# Shaping a nanobody against a GNAT acetyltransferase

The target is an acetyltransferase (GNAT) domain-containing protein from Bacteroidota.

Target sequence: MLANNKTKMNNYKRDNINNLISLWKLAGNSFQQYIQNEHFSYCIIPNSEWPNRIWFNKKMNNSILEKTVKIIKNSSAPLSLSNWSDFDNQYHHIFEKYGFIKKSEQIGMSLKLQSKFEEFHRLNFIRVTNPKQAKIWSDIFPQSFGYRISEEIINRTLNDTQYYLIYKEQQAIGTVIAHETDDLIGIHGMGIMPLFRKQGFAKEAMIHILNKALRENKKMATLQSSAMGNRIYKKLGFTEDFIINTFKLE

Starting nanobody, numbered sequentially along the chain: QVQLVESGGGLVQAGGSLRLSCAASGSITDIVSAGWYRQAPGKQRELVATIEFEGDIRYADSVKGRFTISRDNAKNTVYLQMNSLKPEDTAVYYCRHLQLESGLIQEYWGQGTQVTVSS

The two are predicted to dock like this:
């Protein structure tokens, strides 16, 4: 019996979001800084720029937004609001009423893993397993993303998720996080340093992670695409499932 | 700074087995990958098998199911068990290590060991 297509789409969106939240919770819990209640959850790690996110567990209202504003204003570090929506149901007006400004939009995407991609061999991948490697990872990541994931977060979580350094010949040129939930691989923080862009390295790095996941019998891959990466992921067969908006309070 | 010494090569009849060893010595630090490559006369060196530090293993399609790579981290030694050998497996087999030194990958190769498979 074929599953209902609408139910499958809801499962893809849910599984993508759960993978992303799982990564944020892992980081937050490693510092005992994951907080949740009936209405929202958040992580804020001292002296860190990431994850530092707040998101709703249920449909929000004016009262919940007022509490969210208070939490953000009283936070010891910048805290961003993440909100996921369908393509035909974007909702910005209520956030703007409370002083939120949309800072970015990403597309939640998924790929069913069925067959191996043709591999290329220009890159070496080093899984971070020790503090020296964690420091390198923490130093490379900001060159693509403009913010730091601290080596302390990496050191506390490297046994529970997969941080990869991406090398071309002798040099580190990028980073990626491969995070597993159930039979799904979430690809996060994929970034190639500006000097090495537009040479196909992001695609090669994606293929490496996807083929590894297929060898490990994962059934799906998920990610949240920026405008820069969207075309590459579509060519690899990813489909667009939902929107994630990031808001900051200014 | 790192020396790799291969052993276990030789002459064997088709269908036979050999076990190659590669011992690493010297300034052993942050080993991130080890593997075996081979080069037949007049051909380019090709991958046979690799093993990453955390255990991910890859094989060339031509040896899958017949060859097994393994390692002993305490001895800094990597092995290649070669079963059901064929004449086309005849080559010089090279051990390769990748090691992370001051944020840079350094590549080390052994001198090679001859494997000859007679029909």
């Amino acid at each position: 019996m074929l599953a209902n297509n609408k139910t499958k789409m809801n499962n893809y969106k849910r599984d993508n979001i759960n993978n992303l939240i799982s990564l944020w919770k892992l980081a937050g819990n490693s510092f005992q800084q994951y907080i949740q209640n009936e209405h929202f959850s958040y992580c804020i790690i001292p002296n860190s720029e990431w994850p530092n996110r707040i998101w709703f567990n249920k449909k929000m209202n004016n009262s919940i937004l007022e509490k969210t504003v208070k939490i953000i204003k009283n936070s010891s570090a910048p805290l961003s609001l993440s909100n996921w929506s369908d393509f035909d149901n974007q909702y910005h007006h209520i956030f703007e009423k409370y002083g939120f400004i949309k800072k970015s939009e990403q597309i939640g995407m998924s790929l069913k893993l069925q067959s191996k991609f043709e591999e290329f061999h220009r890159l070496n991948f080093i899984r971070v397993t020790n503090p020296k490697q964690a420091k390198i990872w923490s130093d490379i990541f900001p060159q693509s993303f403009g913010y730091r994931i601290s080596e302390e977060i990496i050191n506390r979580t490297l046994n529970d998720t997969q941080y990869y350094l991406i090398y071309k010949e002798q040099q580190a040129i990028g980073t990626v996080i491969a995070h597993e939930t159930d039979d799904l691989i979430g690809i996060h923080g994929m970034g190639i340093m500006p000097l090495f862009r537009k040479q196909g390295f992001a695609k090669e790095a994606m293929i490496h992670i996807l083929n590894k996941a297929l060898r490990e019998n994962k059934k799906m891959a998920t990610l949240q695409s920026s405008a820069m990466g969207n075309r590459i992921y579509k060519k690899l067969g990813f489909t667009e499932d939902f929107i994630i908006n990031t808001f900051k309070l200014e | 700074q790192v020396q790799l010494v291969e052993s276990g090569g030789g002459l064997v009849q088709a269908g036979g087995s050999l076990r190659l060893s590669c011992a690493a010595s010297g300034s052993i630090t942050d080993i991130v990958s080890a593997g075996w490559y081979r080069q037949a006369p007049g051909k380019q060196r090709e991958l046979v098998a690799t093993i990453e530090f955390e255990g991910d293993i890859r094989y060339a399609d031509s040896v899958k199911g017949r060859f097994t790579i393994s390692r002993d981290n305490a001895k800094n030694t990597v092995y290649l068990q070669m079963n059901s050998l064929k004449p086309e497996d005849t080559a010089v087999y090279y051990c390769r290590h990748l090691q992370l030194e001051s944020g840079l990958i350094q590549e080390y190769w052994g001198q090679g060991t001859q494997v000859t498979v007679s029909s």

Every structure and every effect on binding described here comes from computation, not experiment.

## 1. Positions 58 and 104

What happens if the binder's arginine 58 changes to histidine and leucine 104 to lysine? Arg58 lies in CDR2 against the target's similarly charged Arg215, while Leu104 in CDR3 only grazes the target's Tyr167 and Gln170.

Computed binding goes down, so the starting design remains the current lead. His58 finds no steady partner and Lys104 stays peripheral. The binder gains a hydrogen bond and a packing contact elsewhere, but its Phe53 and Asp56 stop packing against the target's Thr129 and Lys212. Those losses may outweigh any relief from charge repulsion.

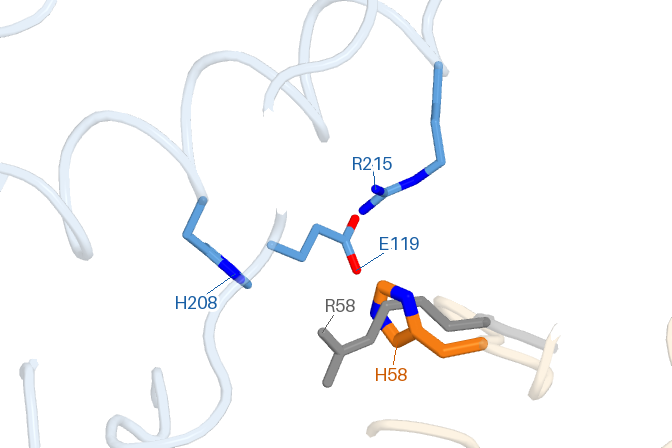
Arginine 58 to histidine near the target's Glu119, His208 and Arg215, with the old side chain gray, the new orange and target residues blue. Dashes in these pictures mark polar contacts in a single prediction; only those that persist from model to model count as bonds in the text.

## 2. Positions 56, 58, 103 and 104

What if those two substitutions are joined by aspartate 56 to tyrosine and glycine 103 to valine? Asp56 forms a salt bridge with the target's Arg215 and rests against Lys212. Gly103 hydrogen-bonds to the target's Tyr167 through its backbone.

The modelled interaction gets stronger, and all four substitutions enter the current lead. Tyr56 hydrogen-bonds to the target's Glu119 and lies against Arg215, while His58 now meets His121. Val103 keeps the backbone bond and adds nonpolar contact with the target's Ile136. The binder's Glu54 also gains a salt bridge to Arg127 and a hydrogen bond to Tyr164. Tyr56, Val103 or both evidently make the difference, probably by covering more target surface.

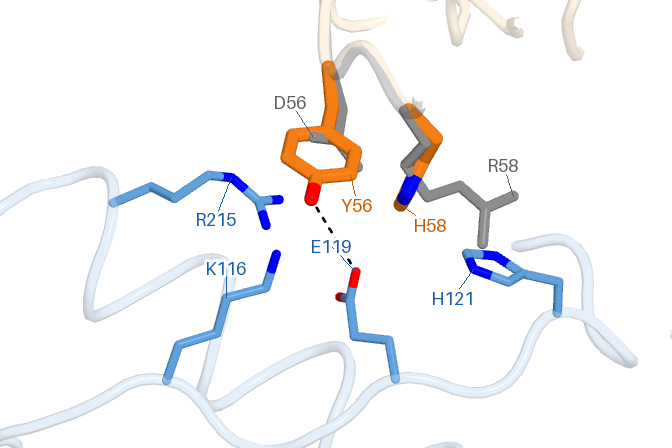
Aspartate 56 to tyrosine and arginine 58 to histidine near the target's Glu119, His121 and Arg215, with the old binder laid onto the new pose.

## 3. Positions 33, 56, 103 and 105

How does a mutant fare with serine 33 to threonine, tyrosine 56 to leucine, valine 103 to proline and isoleucine 105 to tryptophan? Ser33 in CDR1 brushes the target's Asn124, and Tyr56 and Val103 make the contacts just described. Ile105 nestles against the target's Asn124, Ile126 and Tyr167, its backbone bonded to Gln170.

It ranks far worse, and no reliable complex emerges. Leucine cannot supply tyrosine's hydrogen bond, proline restricts the loop, and tryptophan may be too bulky, but these effects cannot be separated.

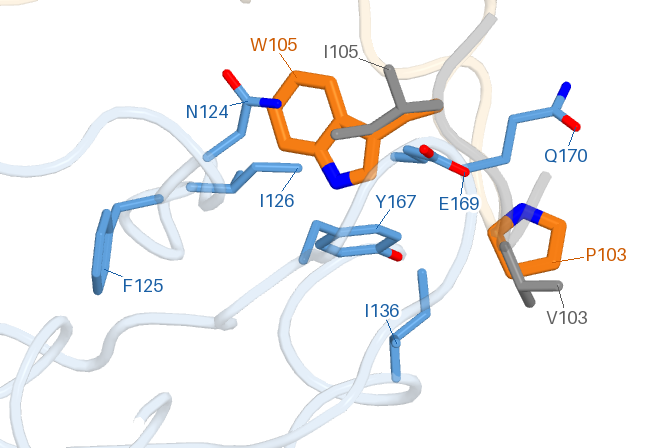
Isoleucine 105 to tryptophan and valine 103 to proline, laid onto the earlier pose near the target's Ile126, Ile136 and Tyr167.

## 4. Positions 32, 100, 101 and 105

What about valine 32 to isoleucine, leucine 100 to methionine, glutamate 101 to alanine and isoleucine 105 to leucine? Val32, Leu100 and Ile105 all press on the target's Ile126, the latter two also on Tyr167. Glu101 hardly reaches the target's Lys132.

Computed binding falls sharply, leaving the binder's placement uncertain. The three packing residues stay hydrophobic, which suggests that shape matters around Ile126, although the lost glutamate could contribute.

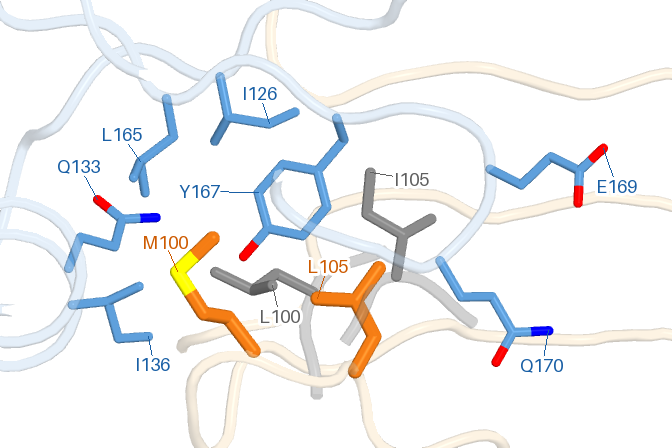
Leucine 100 to methionine and isoleucine 105 to leucine near the target's Ile126, Ile136 and Tyr167.

## 5. Positions 56, 98, 104 and 105

Suppose isoleucine 105 to leucine comes instead with tyrosine 56 to glutamate, leucine 98 to glutamine and lysine 104 to phenylalanine: what follows? Tyr56 and Ile105 are closely engaged, whereas Leu98 skims the target's Asn124 and Lys104 skims Tyr167 and Gln170.

This is a much poorer predicted binder, with no dependable pose. Glutamate might pair with the target's Arg215, but it gives up the ring and could repel Glu119. Leu105 is again a suspect.

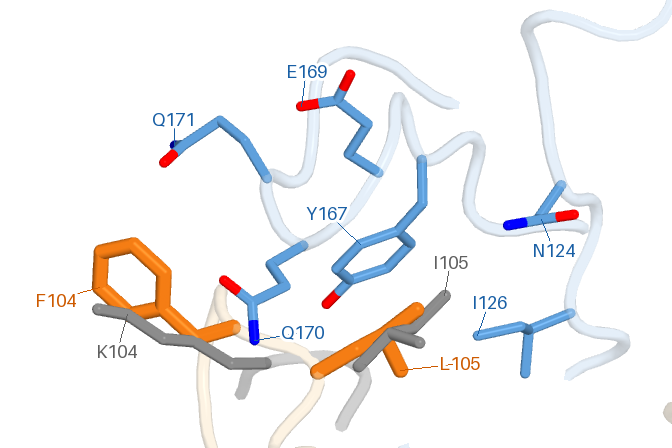
Isoleucine 105 to leucine and lysine 104 to phenylalanine near the target's Ile126, Tyr167 and Gln170.

## 6. Positions 34 and 102

What do alanine 34 to asparagine and serine 102 to glycine do? Ala34 in CDR1 has no steady target contact, and Ser102 in CDR3 lightly touches the target's Lys132 and Ile136.

Computed binding goes up, and both substitutions join the current lead. Their contacts are essentially unchanged and do not explain the gain. Glycine may let CDR3 bend more comfortably, or asparagine may act within the nanobody.

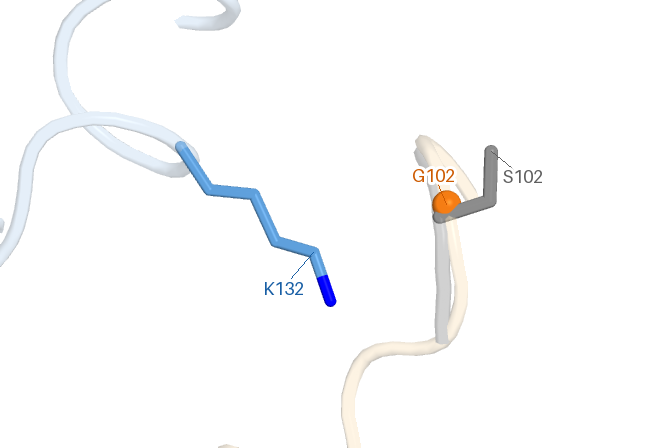
Serine 102 to glycine beside the target's Lys132.

## 7. Positions 31, 52, 57 and 102

Where do isoleucine 31 to valine, glutamate 52 to aspartate, isoleucine 57 to threonine and glycine 102 to aspartate take the design? Neither isoleucine steadily contacts the target. Glu52 grazes the target's His208, and Gly102 grazes Lys132 and Ile136.

The mutant ranks about the same, so the current lead stays. Asp52 loses its faint contact, and Asp102 forms no salt bridge with Lys132. These positions seem too peripheral for such substitutions to matter much.

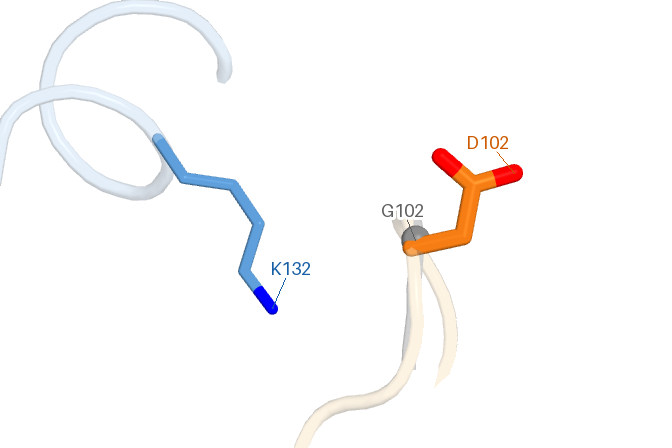
Glycine 102 to aspartate beside the target's Lys132.

## 8. Positions 31, 52, 102 and 103

What if isoleucine 31 to valine, glutamate 52 to aspartate and glycine 102 to aspartate accompany valine 103 to proline? Of the four original residues, only Val103 engages the target firmly, at Ile136 and Tyr167.

The modelled interaction gets much weaker. Pro103 retains the backbone bond to Tyr167 but loses the packing against Ile136. Because the other three substitutions were tolerated in the previous mutant, proline is the likely cause, through lost contact or a stiffer loop.

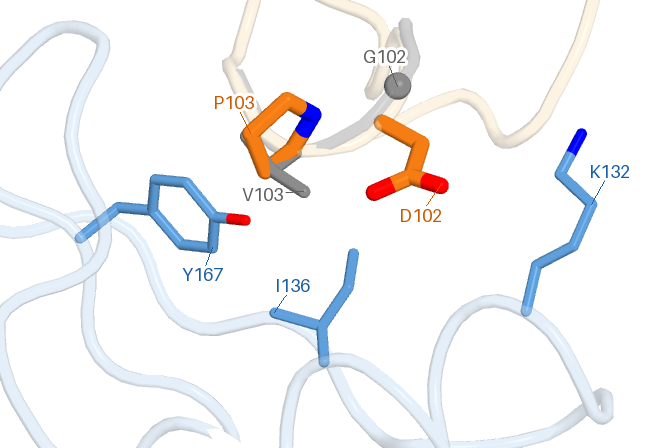
Valine 103 to proline and glycine 102 to aspartate near the target's Lys132, Ile136 and Tyr167.

## 9. Positions 29 and 57

How do threonine 29 to isoleucine and isoleucine 57 to threonine affect the design? Neither original residue, in CDR1 and CDR2 respectively, has a steady partner on the target.

Computed binding is essentially unchanged, and neither is kept. Ile29 just reaches the target's Lys132, apparently too lightly to help, while Thr57 stays out of contact.

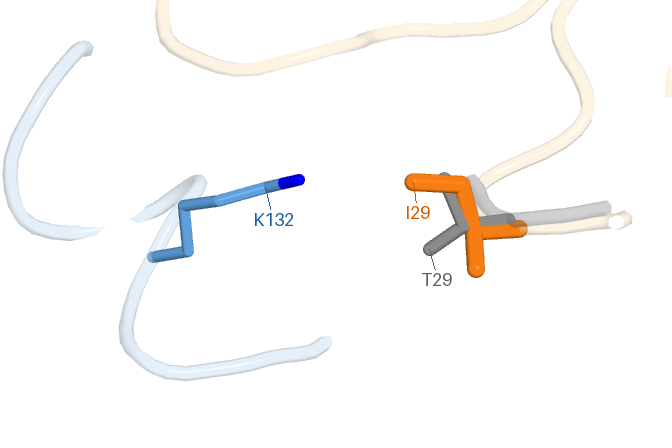
Threonine 29 to isoleucine beside the target's Lys132.

## 10. Positions 33, 56, 100 and 102

What comes of serine 33 to threonine, tyrosine 56 to phenylalanine, leucine 100 to glutamate and glycine 102 to aspartate? Ser33 and Gly102 make only glancing contacts, while Tyr56 bonds to the target's Glu119. In the current lead, Leu100 sits against the target's Ile126, Tyr167 and Lys132, with a backbone hydrogen bond to that lysine.

The combination is computed to be highly unfavorable, and its binding geometry is unresolved. Placing a charge against Ile126 is plausibly costly, as is removing the hydroxyl of Tyr56, though neither is tested alone.

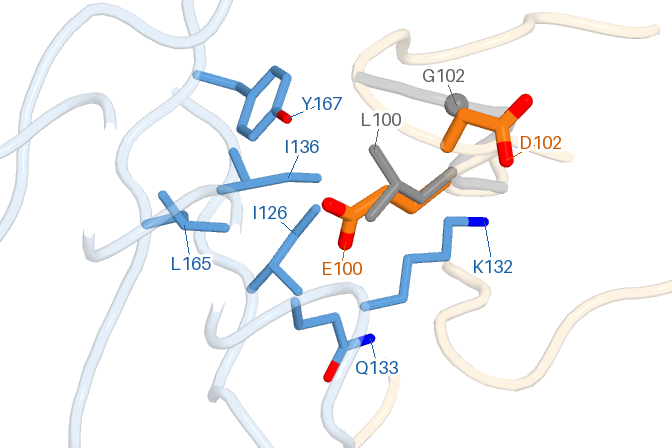
Leucine 100 to glutamate and glycine 102 to aspartate, laid onto the earlier pose near the target's Ile126, Lys132 and Tyr167.

## 11. Positions 31, 57, 102 and 107

What happens with isoleucine 31 to valine, isoleucine 57 to threonine, glycine 102 to aspartate and glutamate 107 to threonine? Only Gly102 touches the target, faintly, at Lys132 and Ile136.

The modelled interaction holds level, and the current lead stands. No new contacts appear. Aspartate's repeated tolerance at 102 suggests that glycine's flexibility is not essential there.

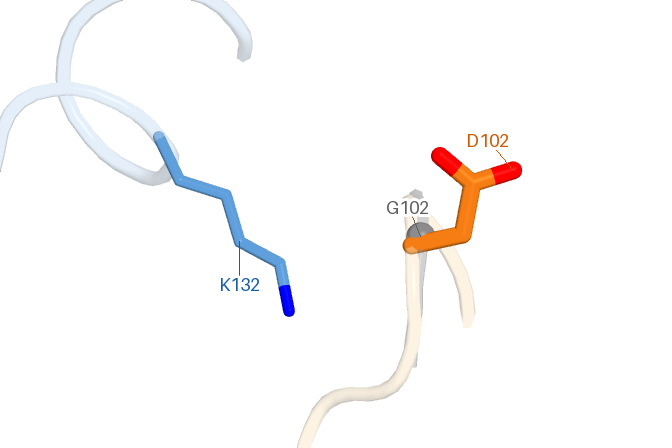
Glycine 102 to aspartate near the target's Lys132.

## 12. Positions 30, 56, 98 and 102

How about aspartate 30 to glutamate, with tyrosine 56, leucine 98 and glycine 102 each changed to phenylalanine? Asp30 in CDR1 hydrogen-bonds to the target's Asn130 and Gln133 and forms a salt bridge with Lys132. Tyr56 spans the target's Glu119 and Arg215, while the other two make marginal contacts.

Computed binding drops steeply, and no trustworthy arrangement remains. Glutamate keeps the charge but may overreach Asp30's partners. The missing hydroxyl at 56 or crowding by the added rings could equally be responsible.

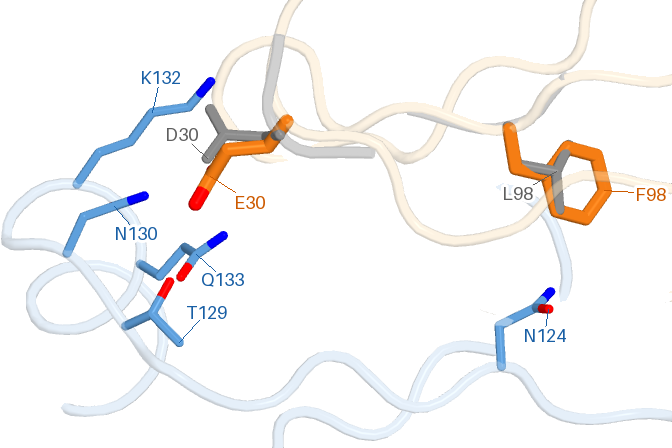
Aspartate 30 to glutamate and leucine 98 to phenylalanine, laid onto the earlier pose near the target's Asn124, Asn130, Lys132 and Gln133.

## 13. Positions 100 and 105

What do leucine 100 to threonine and isoleucine 105 to leucine produce together? Both original side chains lie against the target's Ile126 and Tyr167.

The mutant ranks far worse and cannot be placed reliably on the target. Threonine is shorter and more polar than leucine, and leucine branches differently from isoleucine, so either could spoil the fit. Every mutant carrying Leu105 has fared poorly, always alongside other substitutions.

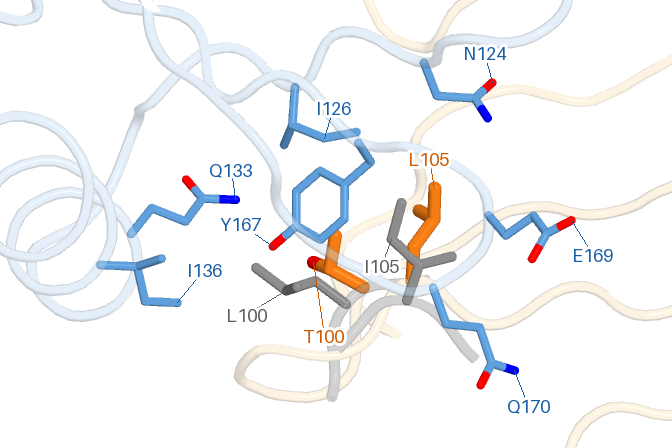
Isoleucine 105 to leucine and leucine 100 to threonine near the target's Asn124, Ile126 and Tyr167.

## 14. Positions 33 and 98

What is the effect of serine 33 to threonine with leucine 98 to valine? Both original residues make only slight contact with the target's Asn124.

The result is a far poorer predicted binder, lacking a well-defined pose. Such faint contacts do not explain the loss. Both new side chains branch close to the backbone and might disturb how the loops are supported.

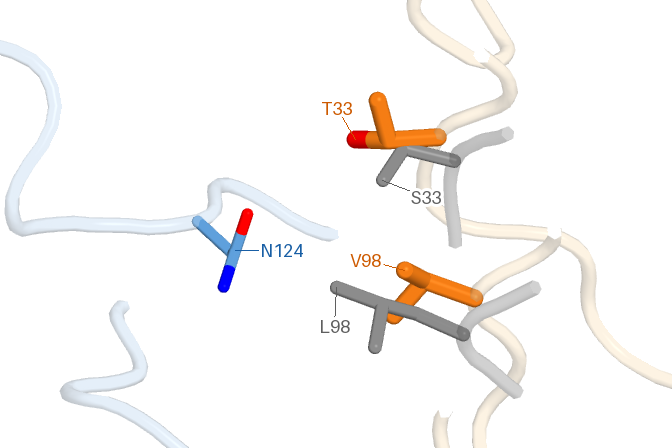
Serine 33 to threonine and leucine 98 to valine beside the target's Asn124.

## What the target favors

The best design is the sixth mutant, which carries Asn34, Tyr56, His58, Gly102, Val103 and Lys104. It ranks far better than the start, and its interface is predicted with confidence.

Its sequence is: QVQLVESGGGLVQAGGSLRLSCAASGSITDIVSNGWYRQAPGKQRELVATIEFEGYIHYADSVKGRFTISRDNAKNTVYLQMNSLKPEDTAVYYCRHLQLEGVKIQEYWGQGTQVTVSS

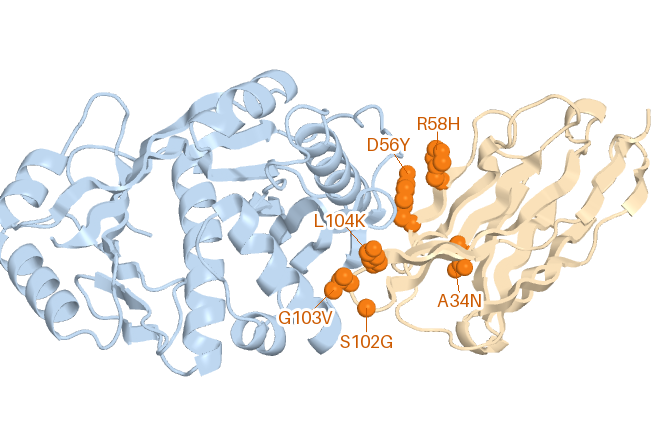
The final complex, with the target pale blue, the binder pale orange and side chains that differ from the start as orange spheres.

The predictions favor closely fitting aliphatic side chains on the binder: Val32, Leu100 and Ile105 around the target's Ile126, the latter two also against Tyr167, and Val103 against Ile136. Backbone hydrogen bonds from positions 100, 103 and 105 hold CDR3 to the target's Lys132, Tyr167 and Gln170, with the binder's Gln106 also bonding to Gln170.

Around this core, the favored binder offers a short acid at 30 for the target's Asn130, Lys132 and Gln133, and glutamate at 54 for Arg127 and Tyr164. Tyrosine at 56 supplies a hydrogen bond to Glu119 and a ring against Arg215. In that setting, histidine at 58 packs against and hydrogen-bonds to His121.

Binder positions 29, 31, 52, 57, 102 and 107 tolerate some change without predicted gain. The predictions argue against proline at 103 and, on evidence from combined substitutions, against reshaping the hydrophobic cluster, replacing Tyr56, or altering Ser33 and Leu98 despite their slight contacts.